Researcher: A tryptophan on one of the target's helices marks this site, with acidic residues close by. The target is a bacterial EfeO-type cupredoxin-like domain-containing protein, and the binder is a nanobody.

The target sequence is: MIRIRRLTVLLGLLVVLSAGQASASHTGLLFGASSRVVITMSEWKFSPATITLPAGESVDLVLENKGTQSHVFMVYPAPKTPYKLASDWWEYALERTYFQGMGEIIVHRRYDFVVSGTRLAEVAVEPGKTVTLTFTPGKKGRFEIGCHLPTGRGSHYAAGMKGLLIVR

The starting nanobody is: QVQLQESGGGLVQAGGSLRLSCAASGIILGRDPIAWYRQTPGKQRERIAIIASMYGIEYVDSVKGRFTISRDDAKNTMYLQMNSLIPEDTAVYYCNLFAHTPVTIEKFWGRGTQVTVSS

Predicted structure:
Amino acid sequence: MIRIRRLTVLLGLLVVLSAGQASASHTGLLFGASSRVVITMSEWKFSPATITLPAGESVDLVLENKGTQSHVFMVYPAPKTPYKLASDWWEYALERTYFQGMGEIIVHRRYDFVVSGTRLAEVAVEPGKTVTLTFTPGKKGRFEIGCHLPTGRGSHYAAGMKGLLIVR
Amino acid sequence: QVQLQESGGGLVQAGGSLRLSCAASGIILGRDPIAWYRQTPGKQRERIAIIASMYGIEYVDSVKGRFTISRDDAKNTMYLQMNSLIPEDTAVYYCNLFAHTPVTIEKFWGRGTQVTVSS
């Protein structure tokens, strides 16, 4: 069951990151998060391709879709063996979500949604929209970021839409 | 309450055909991914066919060319046409929906239907 909470929508501060650099910001923090990290999505990439989050500290992870197509944000341990079928890769990513076992994560869209991390596997962001995740990363390590939406010739992932999450 | 109900299973001779149906209620199948899985005793459920979105359909090699997944939007039902059946196709077949919400994907399963292929 997904819980929906109505919260006062803060007018967002636009943090413009140049040259694909992700940085922490204390401006515009939600729900007591200690830092803000921005990642943008477009055809066919995450920018920056690598983000680093502090273990044990609450963060606002801001997902901006600056492309013309829908994109999803999925984080999971890189599989040891490549999958042949795009759908196998997508299902692996769903089942191995980084958020598994985490407590409540707040997903900020038009409304705020409070979800168990175990149920959060794929965060869709429509063209021109922004979704912010407020959570405390617990598991340290290196994790793949991927968009596994299909295309007529494969997937956004196969077109290069992948990245790296480092939690330290 | 979301429910998926499979039908069309049974006993069939090798070389024969069956058509499985999966009727959905409490949800519109829409554009969400829909799939068929099967399970033999002592093994994990395996996905054998999926309509992953409006972009495509995928099959595992063991059924490709023999099985066809489809859906009928007007009846809110998906199908698995199984041709040229072999004894190795004997399994419980499950339909599955990957239902999207604004923030998550939830899996809904049918109760399964037995398919038995005799030689």

How does it sit, numbering each chain sequentially rather than by an antibody scheme?

Modeller: The structures and the verdicts on binding all come from computation, not measurement. The binder's Pro33 and Phe98 rest on that tryptophan, Trp90, while its Arg47 and Lys107 pair with acids on the same helix. CDR2 lies by target Ser87 and Pro150, and CDR3 reaches toward Phe113 and Arg119. This design is our first baseline.

Researcher: Take T104K in CDR3. The binder's Thr104 lies against target Ile2 and Arg119. What happens?

Modeller: Predicted affinity falls sharply. No reliable pose emerges, so the lysine's contacts are unknown. A long, positive side chain may be unwelcome beside the positive Arg119.

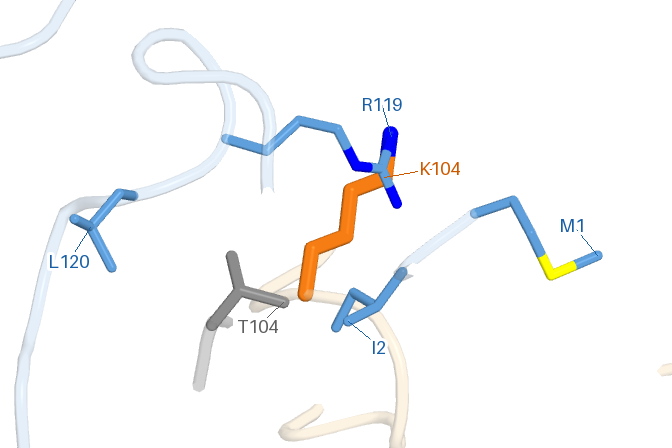
T104K, laid onto the earlier pose near target Ile2 and Arg119, with the old side chain gray, the new one orange and target residues blue. Throughout, dashed lines are the polar contacts of just the one model drawn; the text counts only contacts that most of the models share.

Researcher: What about K107H? The binder's Lys107 forms salt bridges with target Glu91 and Glu95.

Modeller: The calculation strongly disfavors it, and again the placement is uncertain. Histidine is shorter and mostly neutral, so it probably cannot supply the reach and charge those glutamates call for.

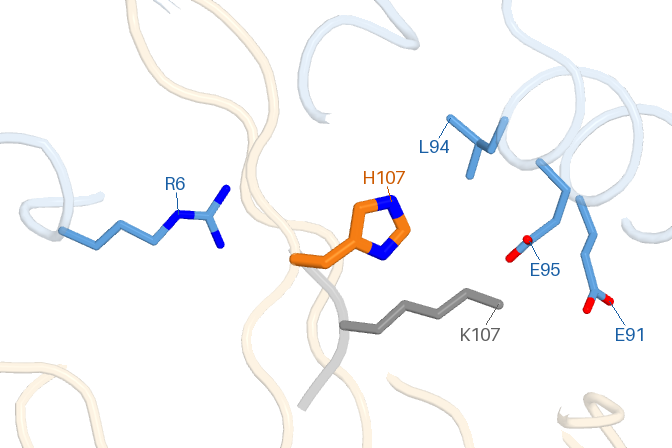
K107H with target Glu91, Leu94 and Glu95.

Researcher: In CDR2, Ala52 has no consistent contact with the target. How does A52W fare?

Modeller: It comes out ahead in the prediction and becomes the baseline. The new tryptophan touches target Ala86, Ser87, Trp90, His148 and Pro150, and the binder's Glu58 gains a hydrogen bond to the Ala86 backbone. The broad ring seems to fill space between the helix and a neighboring loop that alanine leaves empty.

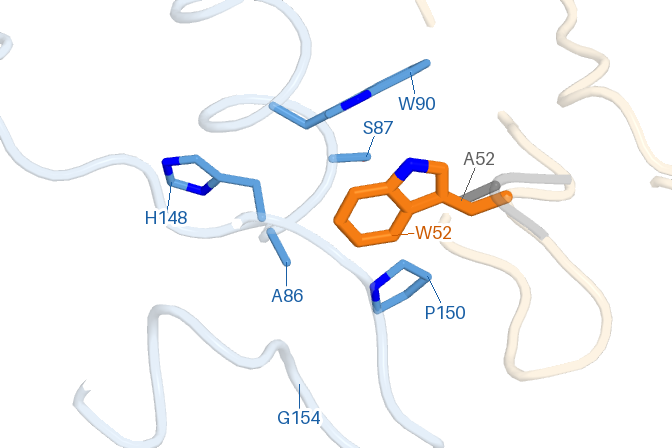
A52W among target Ala86, Ser87, Trp90, His148 and Pro150.

Researcher: The next step is P33V in CDR1, where the proline sits against target Trp90.

Modeller: Predicted affinity is essentially level, so the baseline keeps proline. Valine also meets Trp90, although the binder's His100 loses its hydrogen bond to target Glu122. Either compact, nonpolar side chain appears adequate here.

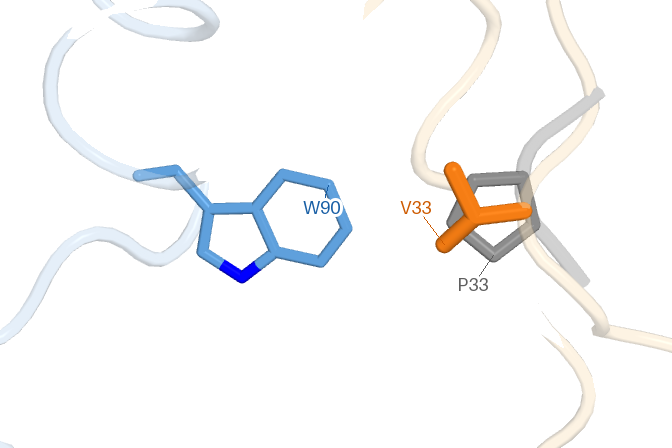
P33V beside target Trp90.

Researcher: The binder's Phe98, in CDR3, contacts target Trp90, Glu91 and Leu94. What does F98R do?

Modeller: That variant comes out far behind in the prediction, with no dependable pose. Arginine might seem a match for Glu91, but the position also faces the nonpolar surfaces of Trp90 and Leu94, which a phenyl ring probably covers much better.

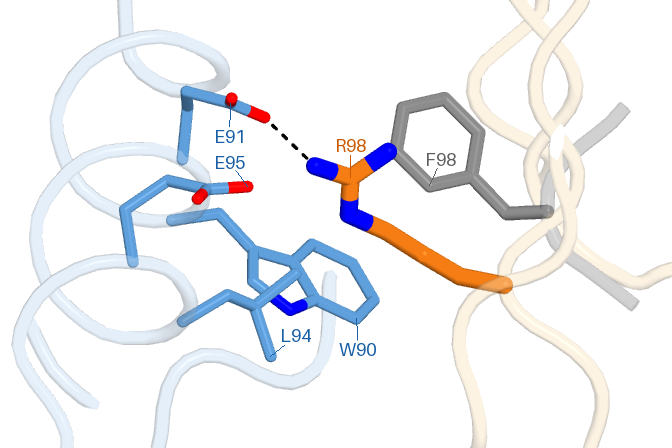
F98R with target Trp90, Glu91, Leu94 and Glu95.

Researcher: And F98L, replacing the same ring against target Trp90, Glu91 and Leu94?

Modeller: Here too predicted affinity falls a long way. Leucine retains only the Trp90 contact, and the binder shifts on the target. Being hydrophobic is apparently not enough, and the ring's size and flat shape may be what spans this patch.

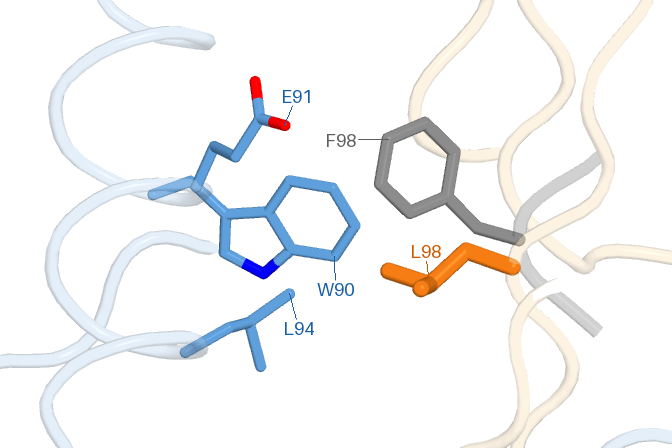
F98L with target Trp90, Glu91 and Leu94.

Researcher: In the baseline, the binder's Ile50 touches target Ser87 and Trp90. What about I50Y?

Modeller: It is disfavored by the calculation. Tyrosine touches the same residues. Elsewhere, binder Tyr55 picks up target Ser70 and Leu149, and binder Thr104 bonds to the Arg119 backbone, but Trp52 loses target Ala86 and Ser87. The larger ring may be nudging that tryptophan out of its seat.

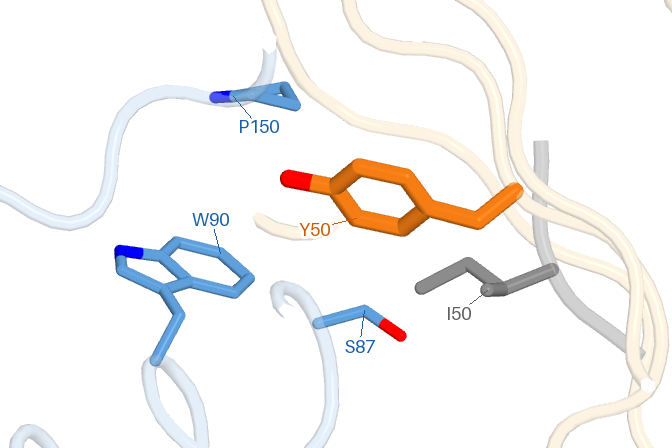
I50Y near target Ser87, Trp90 and Pro150.

Researcher: This step combines P33F and F98H. Both original binder residues touch target Trp90, and Phe98 also reaches Glu91 and Leu94.

Modeller: The pair lands well behind in the prediction. Both new rings meet Trp90, but His98 misses Glu91 and Leu94, and the binder's Lys107 loses its salt bridge to Glu91. The reduced coverage resembles that with leucine at 98, though the blame cannot be divided between the replacements.

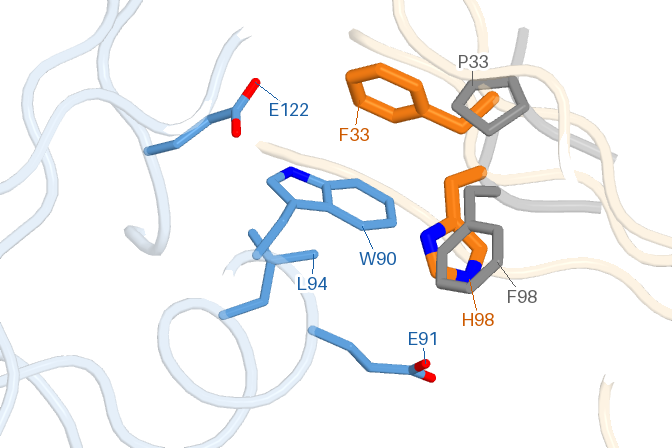
F98H and P33F with target Trp90, Glu91, Leu94 and Glu122.

Researcher: How about F98Y alone, again replacing the phenylalanine against target Trp90, Glu91 and Leu94?

Modeller: The calculation has no real preference, and phenylalanine stays. Tyrosine preserves those contacts and hydrogen-bonds to Glu91, while the binder's Tyr37 loses its own bond to that glutamate. This looks like one donor traded for another, with the six-membered ring still doing the packing.

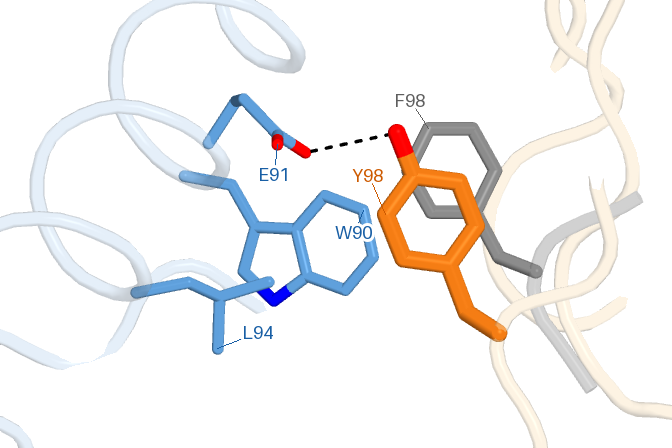
F98Y with target Trp90, Glu91 and Leu94.

Researcher: The binder's Tyr59 only grazes target Leu85. Does Y59F matter?

Modeller: It comes out about even in the prediction and is not kept. Phenylalanine is just as peripheral, and binder Arg47 adds some packing against target Glu91. The hydroxyl seems to contribute little.

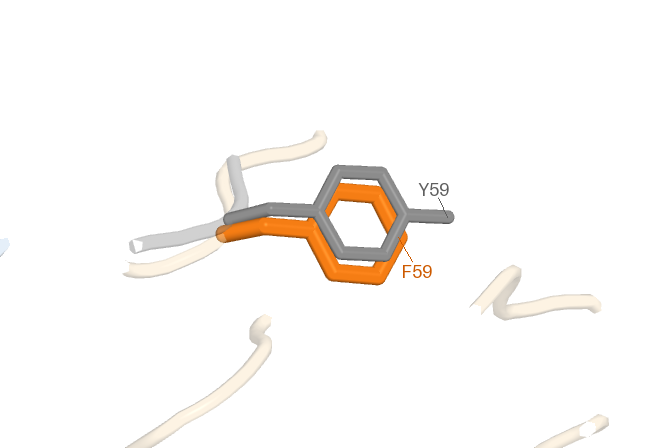
Y59F, with no target residue near enough to draw.

Researcher: What if that tyrosine, at the fringe of target Leu85, is changed by Y59R?

Modeller: Predicted affinity again holds steady, so tyrosine remains. Arginine hardly reaches Leu85 either. The position probably lies too far outside the interface for its chemistry to count.

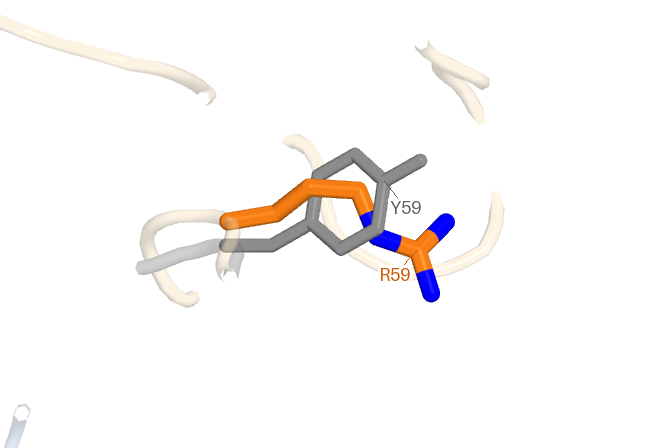
Y59R, with no target residue within drawing range.

Researcher: In CDR3, Pro102 now only brushes target Arg109. What comes of P102R?

Modeller: Predicted affinity rises, and this becomes the baseline. Arginine lies against target Phe113. Binder Val103 also gains a backbone-to-backbone hydrogen bond with target Ala121, and binder Ile105 packs against that alanine. Arginine can sit well on an aromatic ring, and removing proline may also free the loop to settle closer.

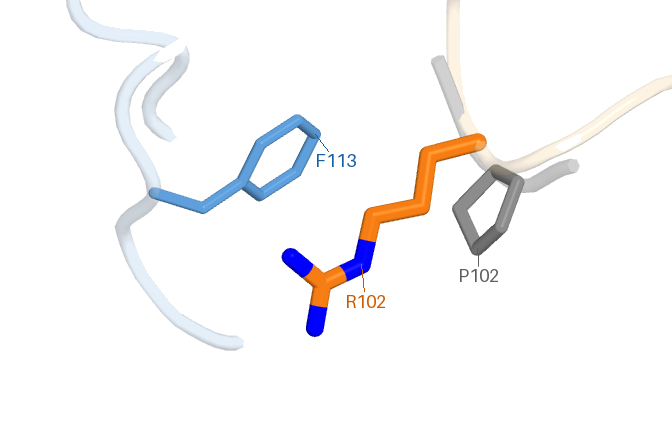
P102R beside target Phe113.

Researcher: The binder's Gly56 makes only glancing contact with target Pro150. The replacement is G56I.

Modeller: The calculation favors it, so it is carried forward. Isoleucine packs against target Pro150 and Thr151, plausibly covering surface that glycine cannot. That appears to outweigh binder Trp52 losing target His148 and binder Glu58 losing its bond to the Ala86 backbone.

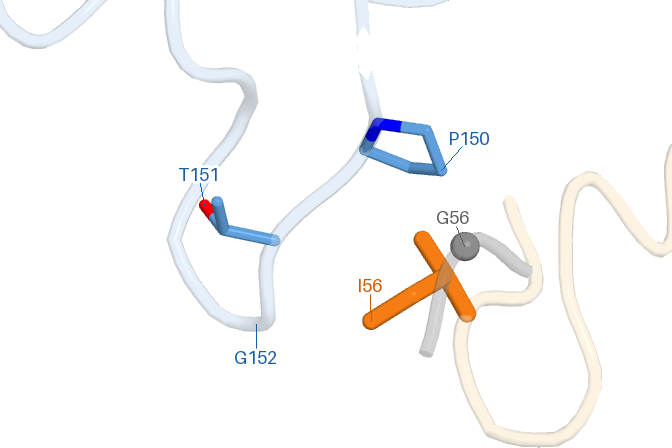
G56I by target Pro150, Thr151 and Gly152.

Researcher: Now I56A together with I105V. The binder's Ile56 touches target Pro150 and Thr151, and its Ile105 touches Leu94 and Glu122.

Modeller: Together they come out ahead in the prediction, and both enter the baseline. Ala56 keeps Pro150, while Val105 touches Leu94, Ala121 and Glu122. Binder Glu58 recovers its bond to the Ala86 backbone, Val103 forms a backbone-to-backbone bond with target Glu122, and Thr104 bonds to the Arg119 backbone. Smaller side chains may let both loops sit closer, but neither replacement can be credited alone.

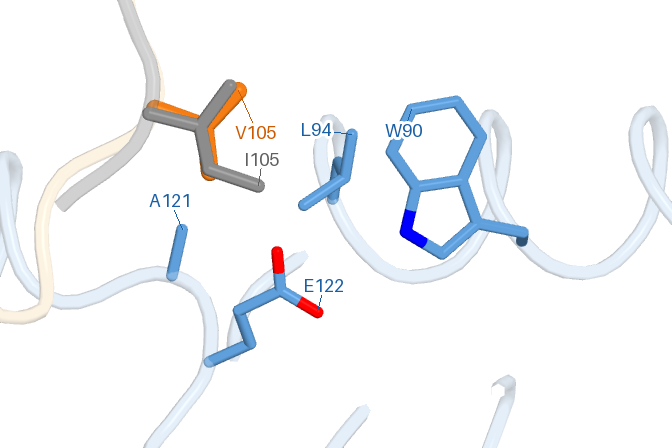
I105V with target Trp90, Leu94, Ala121 and Glu122.

Researcher: In this baseline, the binder's Ile50 rests on target Ser87. How does I50F do?

Modeller: Predicted affinity falls. Phenylalanine reaches Trp90 as well as Ser87, binder His100 and Val105 also gain Trp90, and Glu58 packs on Ser87. However, binder Trp52 loses target Ser155, Ser53 loses Pro150, and Phe98 loses Leu94. As with tyrosine, a ring here seems to disturb its neighbors' packing, which points to bulk rather than the hydroxyl.

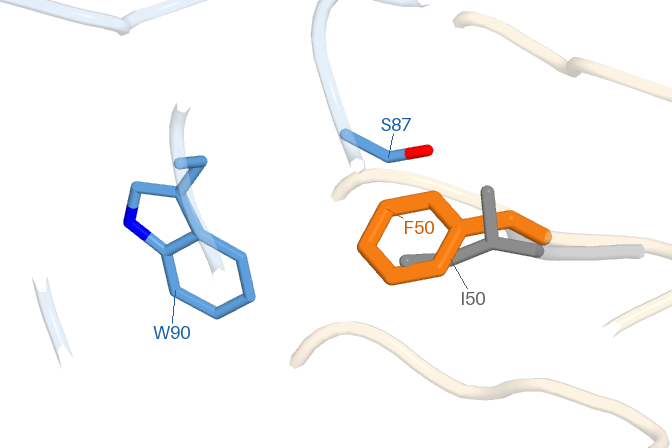
I50F with target Ser87 and Trp90.

Researcher: Consider P33I with R102Y. The binder's Pro33 lies on target Trp90, and its Arg102 on Phe113.

Modeller: This combination is heavily disfavored by the calculation. Each new residue keeps the same partner, while binder Trp52 loses target Ser155 and Thr104 loses its bond to the Arg119 backbone. Those changes do not readily explain so large a drop, and either replacement could be responsible.

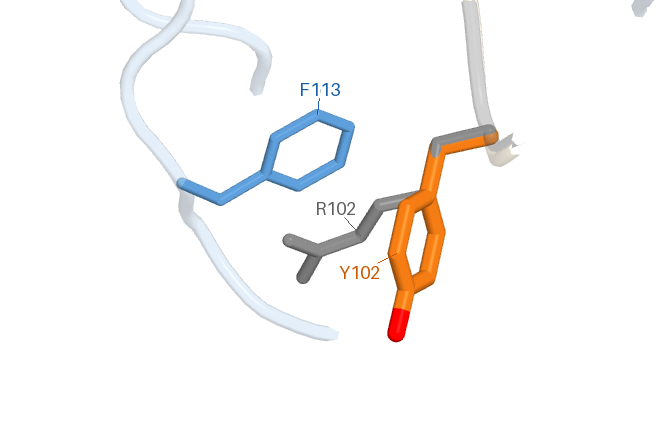
R102Y beside target Phe113.

Researcher: And W52L with H100V? The binder's Trp52 now touches target Ala86, Ser87, Trp90, His148, Leu149, Pro150 and Ser155, while its His100 hydrogen-bonds to Glu122.

Modeller: Predicted affinity falls steeply. Leucine retains only Ser87, Trp90 and Pro150, and valine scarcely reaches Glu122. Binder Glu58 gains packing on Ala86, but Ser53 loses Pro150 and Thr104 loses its bond to the Arg119 backbone. An underfilled space at 52 is a plausible cause, though the change at 100 may contribute.

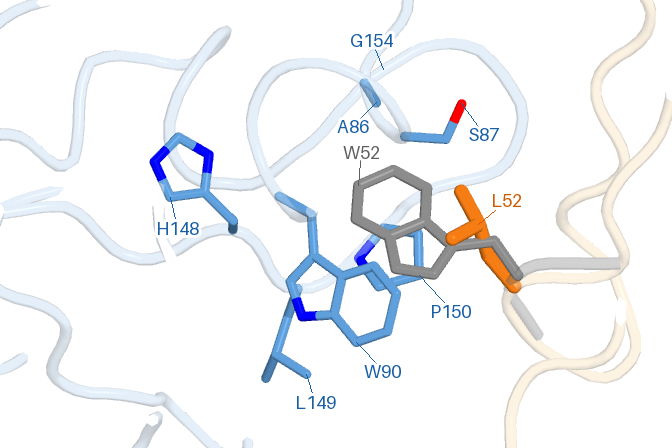
W52L among target Ala86, Ser87, Trp90, His148, Leu149 and Pro150.

Researcher: Which design is best overall?

Modeller: The one carrying A52W, G56A, P102R and I105V relative to the start. It comes out far ahead of the starting nanobody in the prediction, with a confidently modelled interface.

Its sequence is: QVQLQESGGGLVQAGGSLRLSCAASGIILGRDPIAWYRQTPGKQRERIAIIWSMYAIEYVDSVKGRFTISRDDAKNTMYLQMNSLIPEDTAVYYCNLFAHTRVTVEKFWGRGTQVTVSS

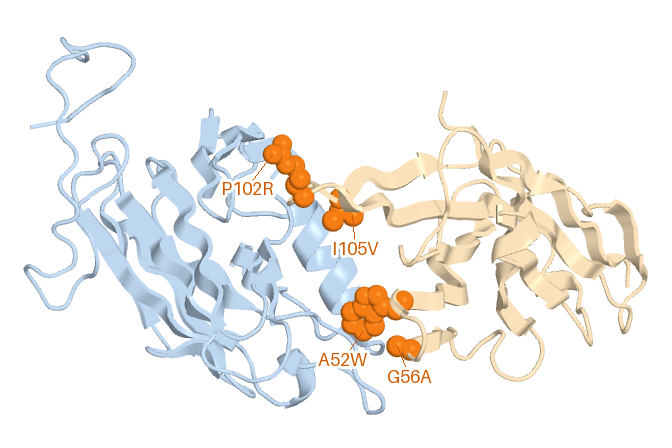
The whole final complex, with the target pale blue, the binder pale orange and side chains that differ from the start as orange spheres.

Researcher: What does this target want from a binder?

Modeller: The predictions favor aromatic packing around target Trp90: tryptophan at binder position 52, bridging to the Pro150 loop, and phenylalanine or tyrosine at 98, reaching Leu94. Beside them, compact residues suit, with isoleucine at 50 and proline or valine at 33. The acidic helix is met by the binder's Lys107 and by Arg47, which is never varied.

Further along CDR3, the calculation prefers arginine to proline at 102, against target Phe113, and the best design has residues 103 and 104 hydrogen-bonded to the target backbone at Arg119, Ala121 and Glu122. Alanine at 56 and valine at 105 are favored as a pair, while position 59 seems indifferent.

The predictions argue against lysine at 104, histidine at 107, arginine or leucine at 98, and aromatic rings at 50, even where a replacement adds contacts.